Designing a minibinder against a Sinorhizobium 2'-5' RNA ligase family protein

How does a small protein grip a surface where greasy side chains lie among charges and exposed backbone? It has to cover the nonpolar patches while offering hydrogen bonds to the polar groups it takes out of water. That is the problem at this site on a 2'-5' RNA ligase family protein from Sinorhizobium, where strand, helix and loop meet. All structures and binding outcomes here are computed from models of the complex, and none is measured.

Target sequence: MDQLSFGFDTRPAQVSTDLLYFAVLPEPAAAERLVETGRRLKKKYGLSCRLYPPGRLHVSLAGLGRFSGLPEVAVSAACRIGSRITASPFNVTFDRAASFRTGSSRALVMRCREGAGALQAIHRQIIGSLDCSSRPFEPHLTLFYDDYAVPGVHLEPITWTVRDIVLVHSLYGQGRHRHLRRWPLAPDLRRATGLLASLACAAGLVST

Starting binder: MEVEKIDTKDYVATIYRYEKKDGISYIISLHLKKSNKYRMAQYDKKNKKVFYALIKTDNKERKEIMDKLIEKAKKLK

In silico complex, binder last:
């Protein structure tokens, strides 16, 4: 059973739930390097935790909620939110790791400097459609869960280009997840398209 | 299936009924008209548990509206 996806724990007292969230996924080569980074850190500190396979790695952008059975109306709302996201492709570089508390456990996460601002901007677009309190958003990618507090370290940088955003459905406690929808990021054609639309509208070539 | 809709000057509240394989669930959606923002919650009737989409708000009025809608959903069949 793949129990390591997205930091969901398998503690027996928890009710199985459906999670809905937006994420960025590493490109295959970056994902393999991230798994290898986790393997080296696990060995260095003598940990017995289970490593995530490359296909389970992600950077969470915004959680939309926990549900008991995933309702279609929630997926529809999420798809509308996702369709409003505007961003150009951008590089992210993950070059340091540290353990963070997550409830009653700890996660060893990778952090990024390059690309953090772009990830935060996408996060703000998503939560801007929700009636929720604003909180600091710190992009990270979980390598594994272990209660041992790994000291902060700098690592060989891992870089990739974020080219799309994914809506993910995860079955909490079962390690299963599905990619419900994917939105490619496009060059900032909105500025250029807006100028062309304004010029065409002034010339009478398009209706408003 | 939509089972309730309340359309006011400031918001539209909708309650949806969903039959899951192990019980009935209600989804409460609150759409704020001026800001075009959404708030959502789920009441799982079998387990008598409320799930909130995303993050709770500090806005007392909207919390009270959502709480009343959840109590209404608890009384539905």
């Amino acid at each position: 059973m793949d129990q390591l996806s997205f930091g969901f724990d398998t503690r027996p007292a928890q009710v199985s739930t459906d999670l809905l969230y937006f994420a960025v996924l590493p490109e295959p080569a970056a994902a393999e390097r991230l798994v290898e980074t986790g393997r080296r850190l696990k060995k260095k500190y003598g940990l017995s935790c289970r490593l995530y396979p490359p296909g389970r790695l992600h950077v969470s952008l915004a959680g939309l909620g926990r549900f008991s059975g995933l309702p279609e109306v929630a997926v529809s709302a999420a798809c509308r939110i996702g369709s409003r996201i505007t961003a150009s492709p951008f590089n992210v570089t993950f070059d340091r790791a540290a353990s963070f508390r997550t409830g009653s456990s700890r996660a060893l996460v990778m952090r990024c400097r390059e690309g953090a601002g772009a990830l935060q901007a996408i996060h703000r677009q998503i939560i801007g459609s929700l009636d929720c309190s604003s909180r600091p958003f710190e992009p990270h990618l979980t390598l594994f869960y272990d209660d041992y507090a790994v000291p902060g370290v700098h690592l060989e940088p891992i870089t990739w280009t974020v080219r799309d955003i994914v809506l993910v459905h995860s079955l909490y406690g079962q390690g299963r997840h599905r990619h419900l929808r994917r939105w490619p990021l496009a060059p900032d054609l909105r500025r250029a398209t807006g100028l062309l639309a304004s010029l065409a509208c002034a010339a009478g070539l398009v209706s408003t | 299936m939509e089972v309730e809709k309340i359309d006011t000057k400031d918001y539209v509240a909708t309650i949806y009924r969903y039959e899951k394989k192990d019980g009935i669930s209600y989804i409460i959606s609150l759409h704020l008209k001026k800001s075009n923002k959404y708030r959502m919650a789920q009441y799982d009737k079998k387990n008598k548990k409320v799930f909130y989409a995303l993050i709770k708000t500090d806005n007392k009025e909207r919390k009270e509206i959502m709480d009343k809608l959840i109590e209404k959903a608890k009384k539905l069949k």

At the start, the binder's strands cover the target from Phe67 to Ala74. Binder Tyr38 pairs its backbone with target Ser129 and Asp131, while binder Arg39 and Arg62 form salt bridges to that aspartate. Each step mutates the parent, meaning the best design so far. Residues belong to the binder unless assigned to the target.

Step 1. Does mutating Tyr18 to Met leave binding unchanged?

Prediction: No, modelled binding goes up. On the second strand, tyrosine rests against target Pro71 and Val73 and hydrogen bonds to the valine's backbone. Methionine gives up that bond and lies against target Gly69 and Pro71, while binder Met40 now reaches target Val73. A slimmer, flexible side chain may follow this target loop more easily. This design becomes the parent.

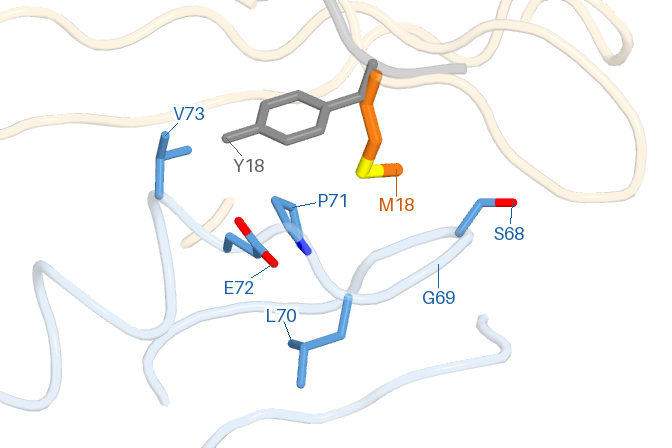
Tyr18 to Met, with the old side chain in gray, the new one in orange and target residues Ser68 to Val73 in blue. The close-ups each come from a single predicted structure, whose polar contacts are dashed; the description keeps to bonds found in a majority of the models.

Step 2. In your view, do Lys20 to Thr, Phe51 to Asn and Lys56 to Thr together make the binder stick better?

Prediction: No, computed binding stays roughly where it was. Thr20 loses lysine's hydrogen bond to the backbone of target Ser68. On the fifth strand, Asn51 trades the ring's contact with target Ser16, Arg66 and Ser68 for a hydrogen bond to target Ser16. Loop position 56 only grazes the target either way. The changes may be minor or may cancel, and the parent stays.

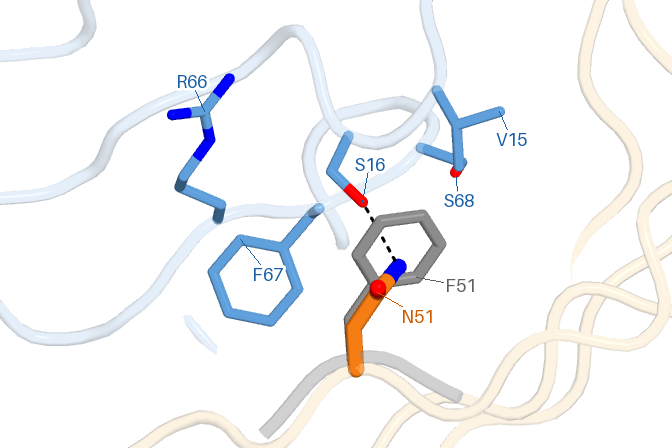
Phe51 to Asn, near target Ser16, Arg66 and Ser68.

Step 3. How is the thermodynamic favourability of binding affected by Tyr16 to Glu, Asn36 to Gly and Phe51 to Gly?

Prediction: It is computed to go up. On the second strand, Tyr16 leans on target Val73, whereas glutamate lies against target Pro71 and Glu72 and hydrogen bonds to the backbone of target Glu72 and Val73. These begin a helix, where free backbone NH groups typically welcome a carboxylate, perhaps enough to outweigh repulsion from target Glu72. Position 36 still only brushes target Ser129, and Gly51 has no lasting contact.

The binder also shifts: Lys37 gains a hydrogen bond to the backbone of target Gly128, and binder Asp44 loses its bond to target Ser68. No mutation can take sole credit, and all three pass into the new parent.

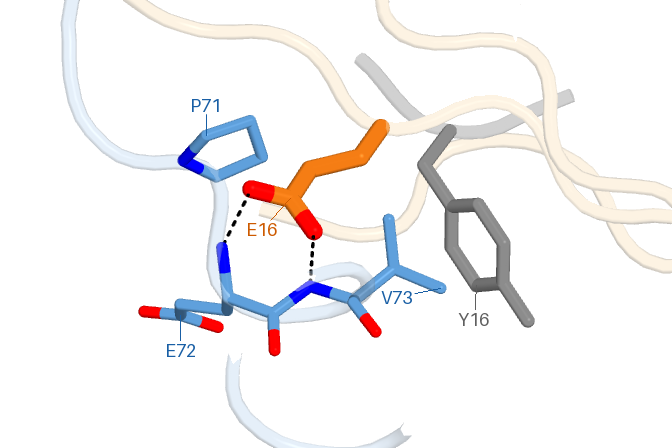
Tyr16 to Glu, beside target Pro71, Glu72 and Val73.

Step 4. Does Gln42 to Leu make the association less stable?

Prediction: Yes, it is expected to be far less stable. On the fourth strand, glutamine touches target Ser68 and hydrogen bonds to its backbone, a bond leucine's side chain cannot make. The mutant cannot be placed reliably on the target, so its contacts are unknown and this explanation is tentative. The parent keeps Gln42.

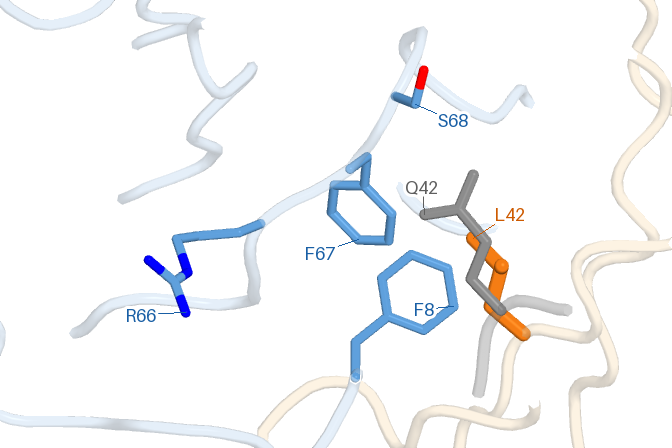
Gln42 to Leu, with target Arg66, Phe67 and Ser68.

Step 5. Does Lys37 to Asn leave binding unchanged?

Prediction: No, modelled binding drops sharply. At this fourth-strand position, asparagine keeps the hydrogen bond to target Gly128 and contact with target Ser129 and Asp131, but no longer touches target Leu130. Binder Glu16 also loses its bond to target Glu72, although binder Leu54 and Ile55 gain contacts. Lysine's long carbon chain, or its charge near the aspartate, probably matters. Lys37 stays.

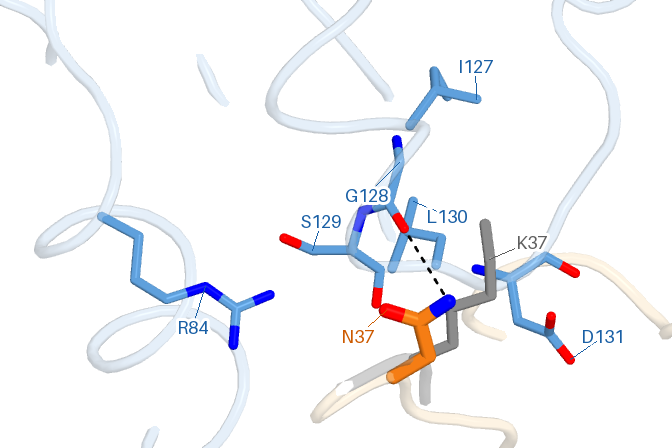
Lys37 to Asn, alongside target Gly128, Ser129, Leu130 and Asp131.

Step 6. Would you expect Glu16 to Phe to make the binder stick better?

Prediction: No, it makes computed binding much worse. The ring rests on target Val73, as the original tyrosine does, and the hydrogen bonds to the start of the target helix disappear. Binder Ser29 also loses touch with that valine. This suggests that satisfying the backbone here is worth more than aromatic cover. Glu16 is retained.

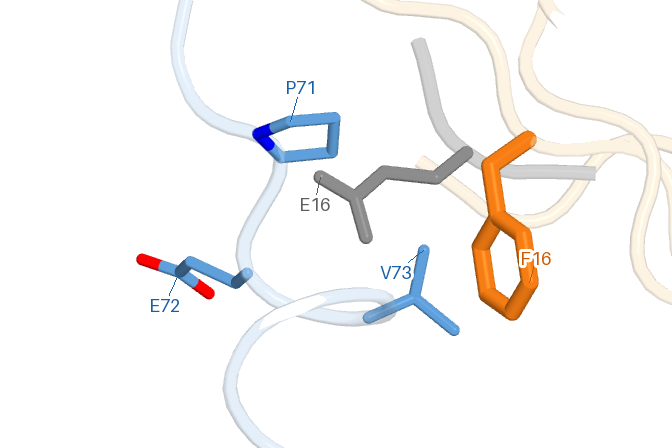
Glu16 to Phe, next to target Pro71, Glu72 and Val73.

Step 7. How does the favourability of binding respond to Gly36 to Asn, Arg39 to Leu and Met40 to Phe?

Prediction: It falls steeply in the model. All three sit on the fourth strand. Asn36 stays at the fringe, and Leu39 forfeits the salt bridge to target Asp131. Where Met40 touches target Val73 and Ala74, phenylalanine spreads over target Leu64, Phe67, Ala74 and Ala77. Meanwhile binder Lys37 and Tyr38 lose hydrogen bonds to target Gly128 and Arg80, respectively. The lost charge or the added bulk could be responsible, and none of the mutations is kept.

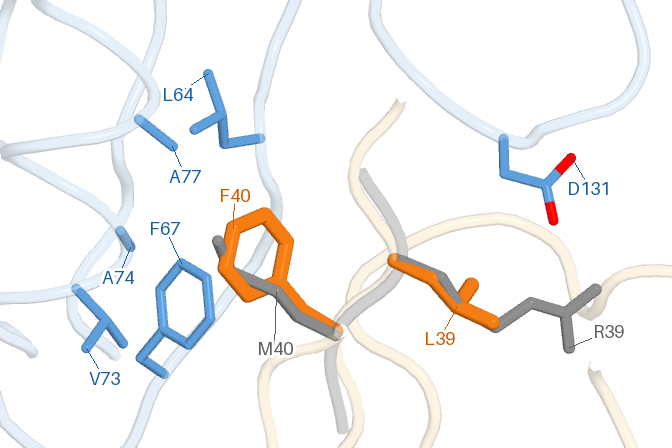
Met40 to Phe and Arg39 to Leu, with target Leu64, Phe67, Ala74, Ala77 and Asp131.

Step 8. Does Arg62 to Lys make the association less stable?

Prediction: Yes, the modelled association becomes much less stable. Arginine reaches from the binder's helix to form a salt bridge with target Asp131, while lysine hardly meets it. Both are positive, so arginine's reach and broad hydrogen-bonding tip probably make the difference. The parent stands.

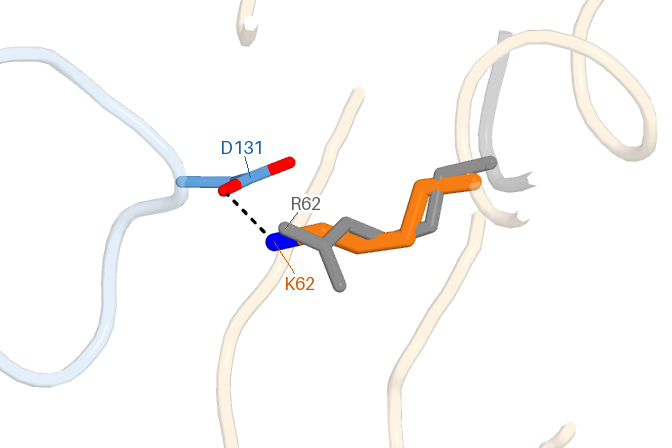
Arg62 to Lys, with target Asp131.

Step 9. Do Glu16 to Phe, Met18 to Gln and Arg62 to His leave binding unchanged?

Prediction: No, computed binding goes far down. Phe16 again gives up the hydrogen bonds to the target helix. Gln18 still touches target Pro71 and adds a bond to the backbone of target Gly69. His62 hydrogen bonds to target Asp131 but lacks the salt bridge. Since Phe16 alone is very costly, the effects of the other two remain unclear. All are discarded.

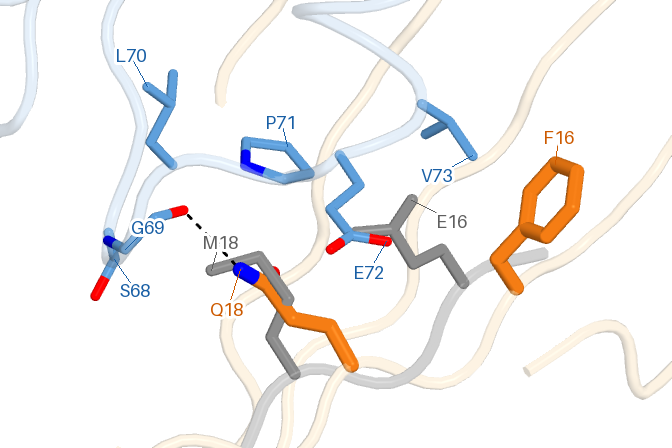
Met18 to Gln and Glu16 to Phe, along target residues Ser68 to Val73.

Step 10. What is your view of Gln42 to Ser: does it make the binder stick better?

Prediction: No, expected binding is far worse. Serine is polar but apparently too short to reach target Ser68 as glutamine does, and it holds no consistent contact. Binder Lys37 also loses its bond to target Gly128. Taken with the leucine result, this suggests a need for both length and polarity. Gln42 remains.

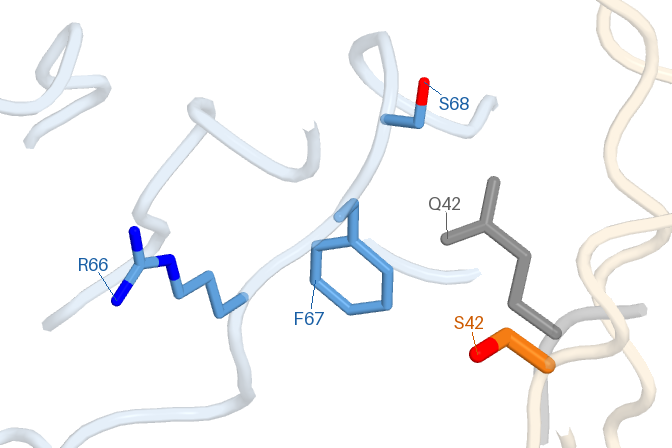
Gln42 to Ser, near target Arg66, Phe67 and Ser68.

Step 11. How is the favourability of binding affected by His31 to Tyr, Ala53 to Pro and Leu54 to Gly?

Prediction: It is computed to go down. Position 31, on the third strand, stays marginal. In the loop after the fifth strand, Pro53 adds contact with target Gly65 and a backbone hydrogen bond with target Arg66, but Gly54 surrenders leucine's nonpolar contact with target Leu64 and Leu130. Binder Gln42 also lets go of target Ser68. These losses plausibly outweigh the gains, and the parent is unchanged.

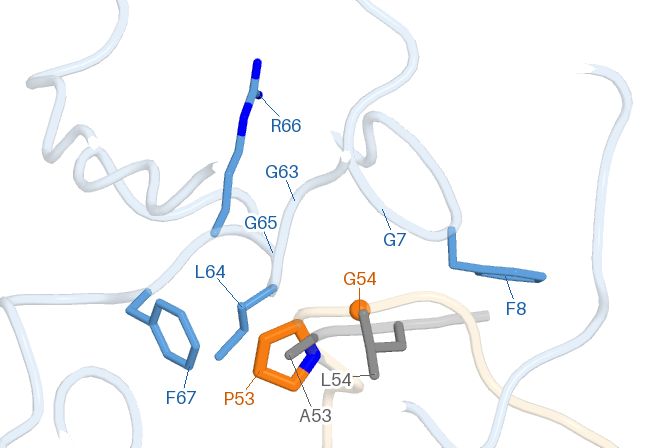
Leu54 to Gly and Ala53 to Pro, with target Leu64, Gly65, Arg66 and Phe67.

Step 12. Does Ala53 to Pro alone make the association less stable?

Prediction: No, the modelled association becomes more stable. Proline keeps alanine's contact with target Phe67, adds target Gly65 and pairs its backbone with target Arg66. Binder Met40 now meets target Phe67 too. Proline's ring restricts the backbone and may hold the loop in a shape that suits the target strand. The previous setback therefore probably comes from one or both accompanying mutations. Pro53 joins the parent.

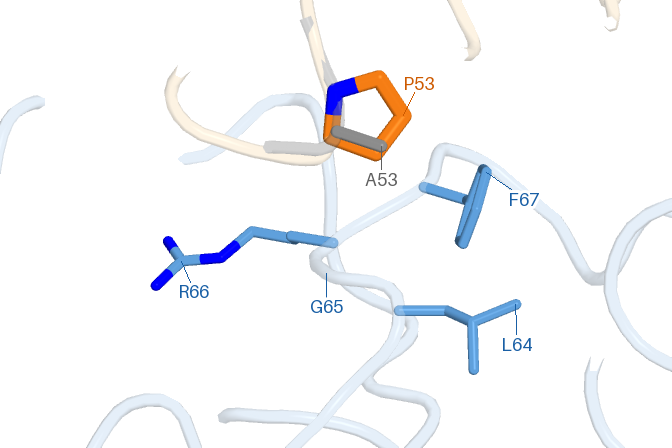
Ala53 to Pro, beside target residues Leu64 to Phe67.

Step 13. With Pro53 in place, does Gln42 to Leu leave binding unchanged?

Prediction: No, computed binding falls a long way. Leucine settles against target Phe67 and abandons glutamine's hydrogen bond to target Ser68. Binder Pro53 also loses its backbone bond with target Arg66. Nonpolar contact seems a poor substitute for the polar link, and the mutation is dropped.

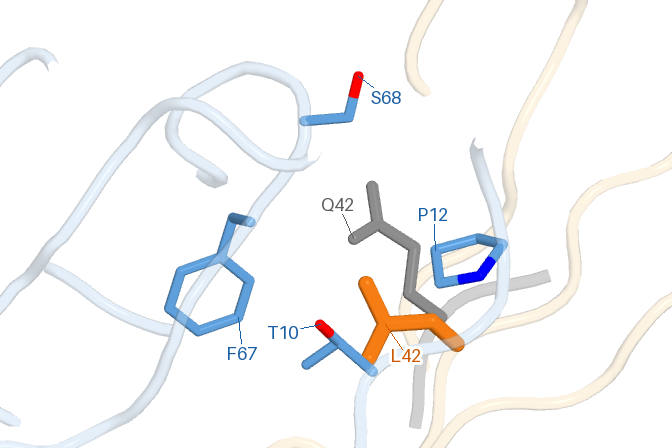
Gln42 to Leu, with target Thr10, Pro12, Phe67 and Ser68.

Step 14. Do you think Ile55 to Arg makes the binder stick better?

Prediction: No, modelled binding stays about level. Either residue at this loop position touches target Ser133 and hydrogen bonds to its backbone. Arginine also reaches target Arg135, but that brings like charges together, and binder Thr57 loses its bond to target Asp131. Gains and losses may balance. The parent keeps Ile55.

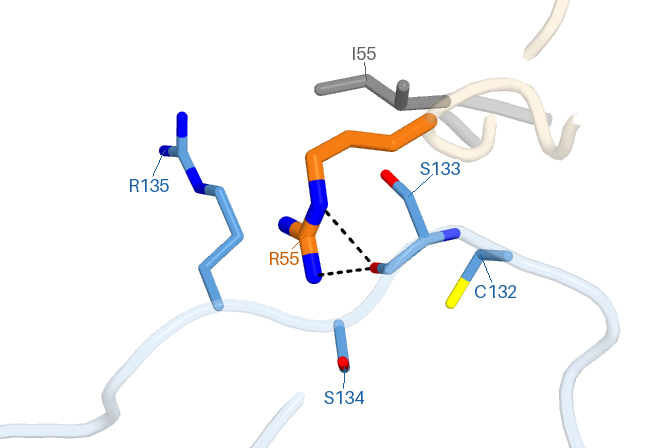
Ile55 to Arg, near target residues Cys132 to Arg135.

Step 15. How does Asp58 to Gln affect the thermodynamic favourability of binding?

Prediction: It is essentially unaffected in the model. Neither side chain makes lasting contact with the target from this loop position, which probably explains why removing the charge matters little. Asp58 stays.

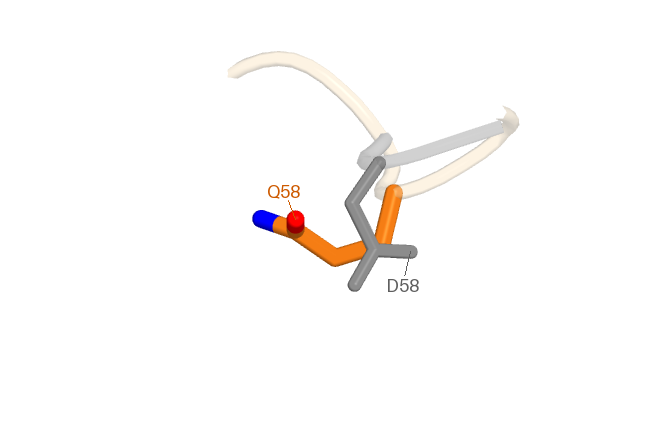
Asp58 to Gln, with no target residue close enough to draw.

Step 16. Does Lys77 to Asn make the association less stable?

Prediction: No, computed stability is about the same. This is the binder's C-terminal residue, and it does not consistently engage the target in either form. The mutation is not carried forward.

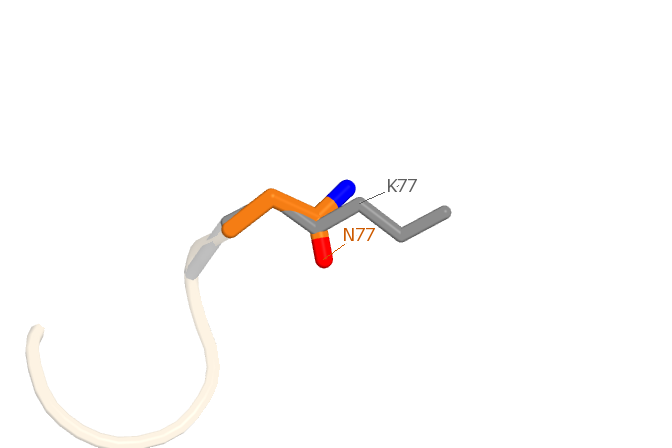
Lys77 to Asn, with no target residue near enough to appear.

Step 17. Does Lys20 to His leave binding unchanged?

Prediction: No, modelled binding goes down. From the second strand, histidine still touches target Ser68 but loses lysine's hydrogen bond to it, and binder Pro53 loses its bond with target Arg66. Threonine also lacks a hydrogen bond here yet is tolerated among the mutations of step 2, on an earlier parent, so the ring may be unsettling the wider fit. Lys20 is kept.

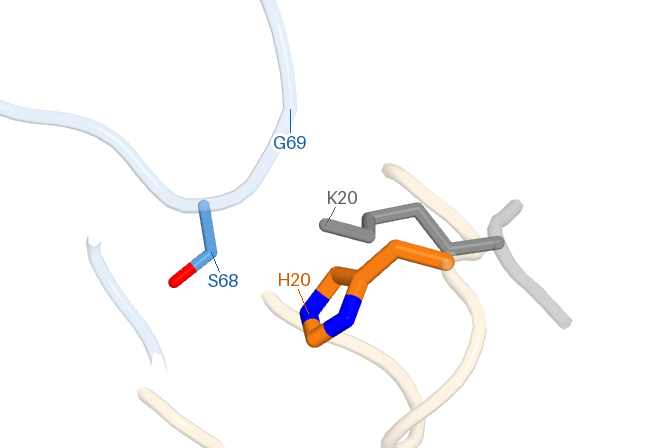
Lys20 to His, beside target Ser68 and Gly69.

The best design overall comes from step 12 and carries Tyr16 to Glu, Tyr18 to Met, Asn36 to Gly, Phe51 to Gly and Ala53 to Pro. It is predicted to bind far better than the starting binder, and its interface is modelled with confidence.

Final binder: MEVEKIDTKDYVATIERMEKKDGISYIISLHLKKSGKYRMAQYDKKNKKVGYPLIKTDNKERKEIMDKLIEKAKKLK

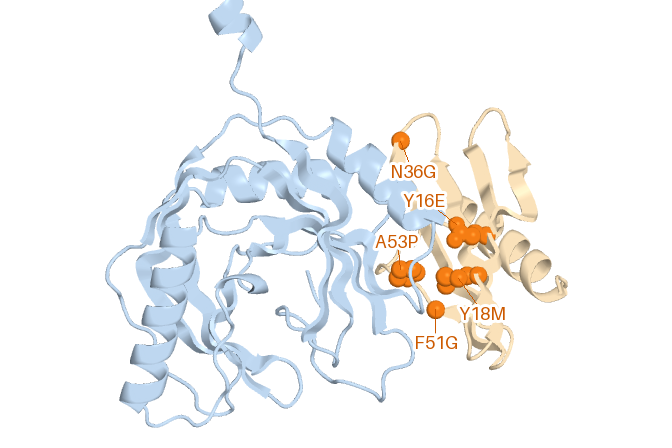
The whole final complex, with the target in pale blue, the binder in pale orange and side chains that differ from the start as orange spheres.

What does this target want from a binder? The predictions favour partners for its exposed backbone: a carboxylate at binder position 16 for the helix beginning at target Glu72, a long amide side chain at 42 for target Ser68, and proline at 53, whose backbone pairs with target Arg66. Around target Asp131, they favour lysine at binder position 37 and arginine at 62. Flexible, nonpolar methionine is preferred to tyrosine at 18. Binder Arg39, Met40 and Leu54 look worth keeping, though they are changed only in combinations, and Tyr38 pairs with the target backbone but is never varied.

The predictions argue against an aromatic ring at binder position 16, leucine or serine at 42, shorter side chains at 37 or 62, and histidine at 20, while changes away from the interface offer little. Above all, they favour keeping the polar links at 16, 42 and 62, with side chains long enough to reach their partners.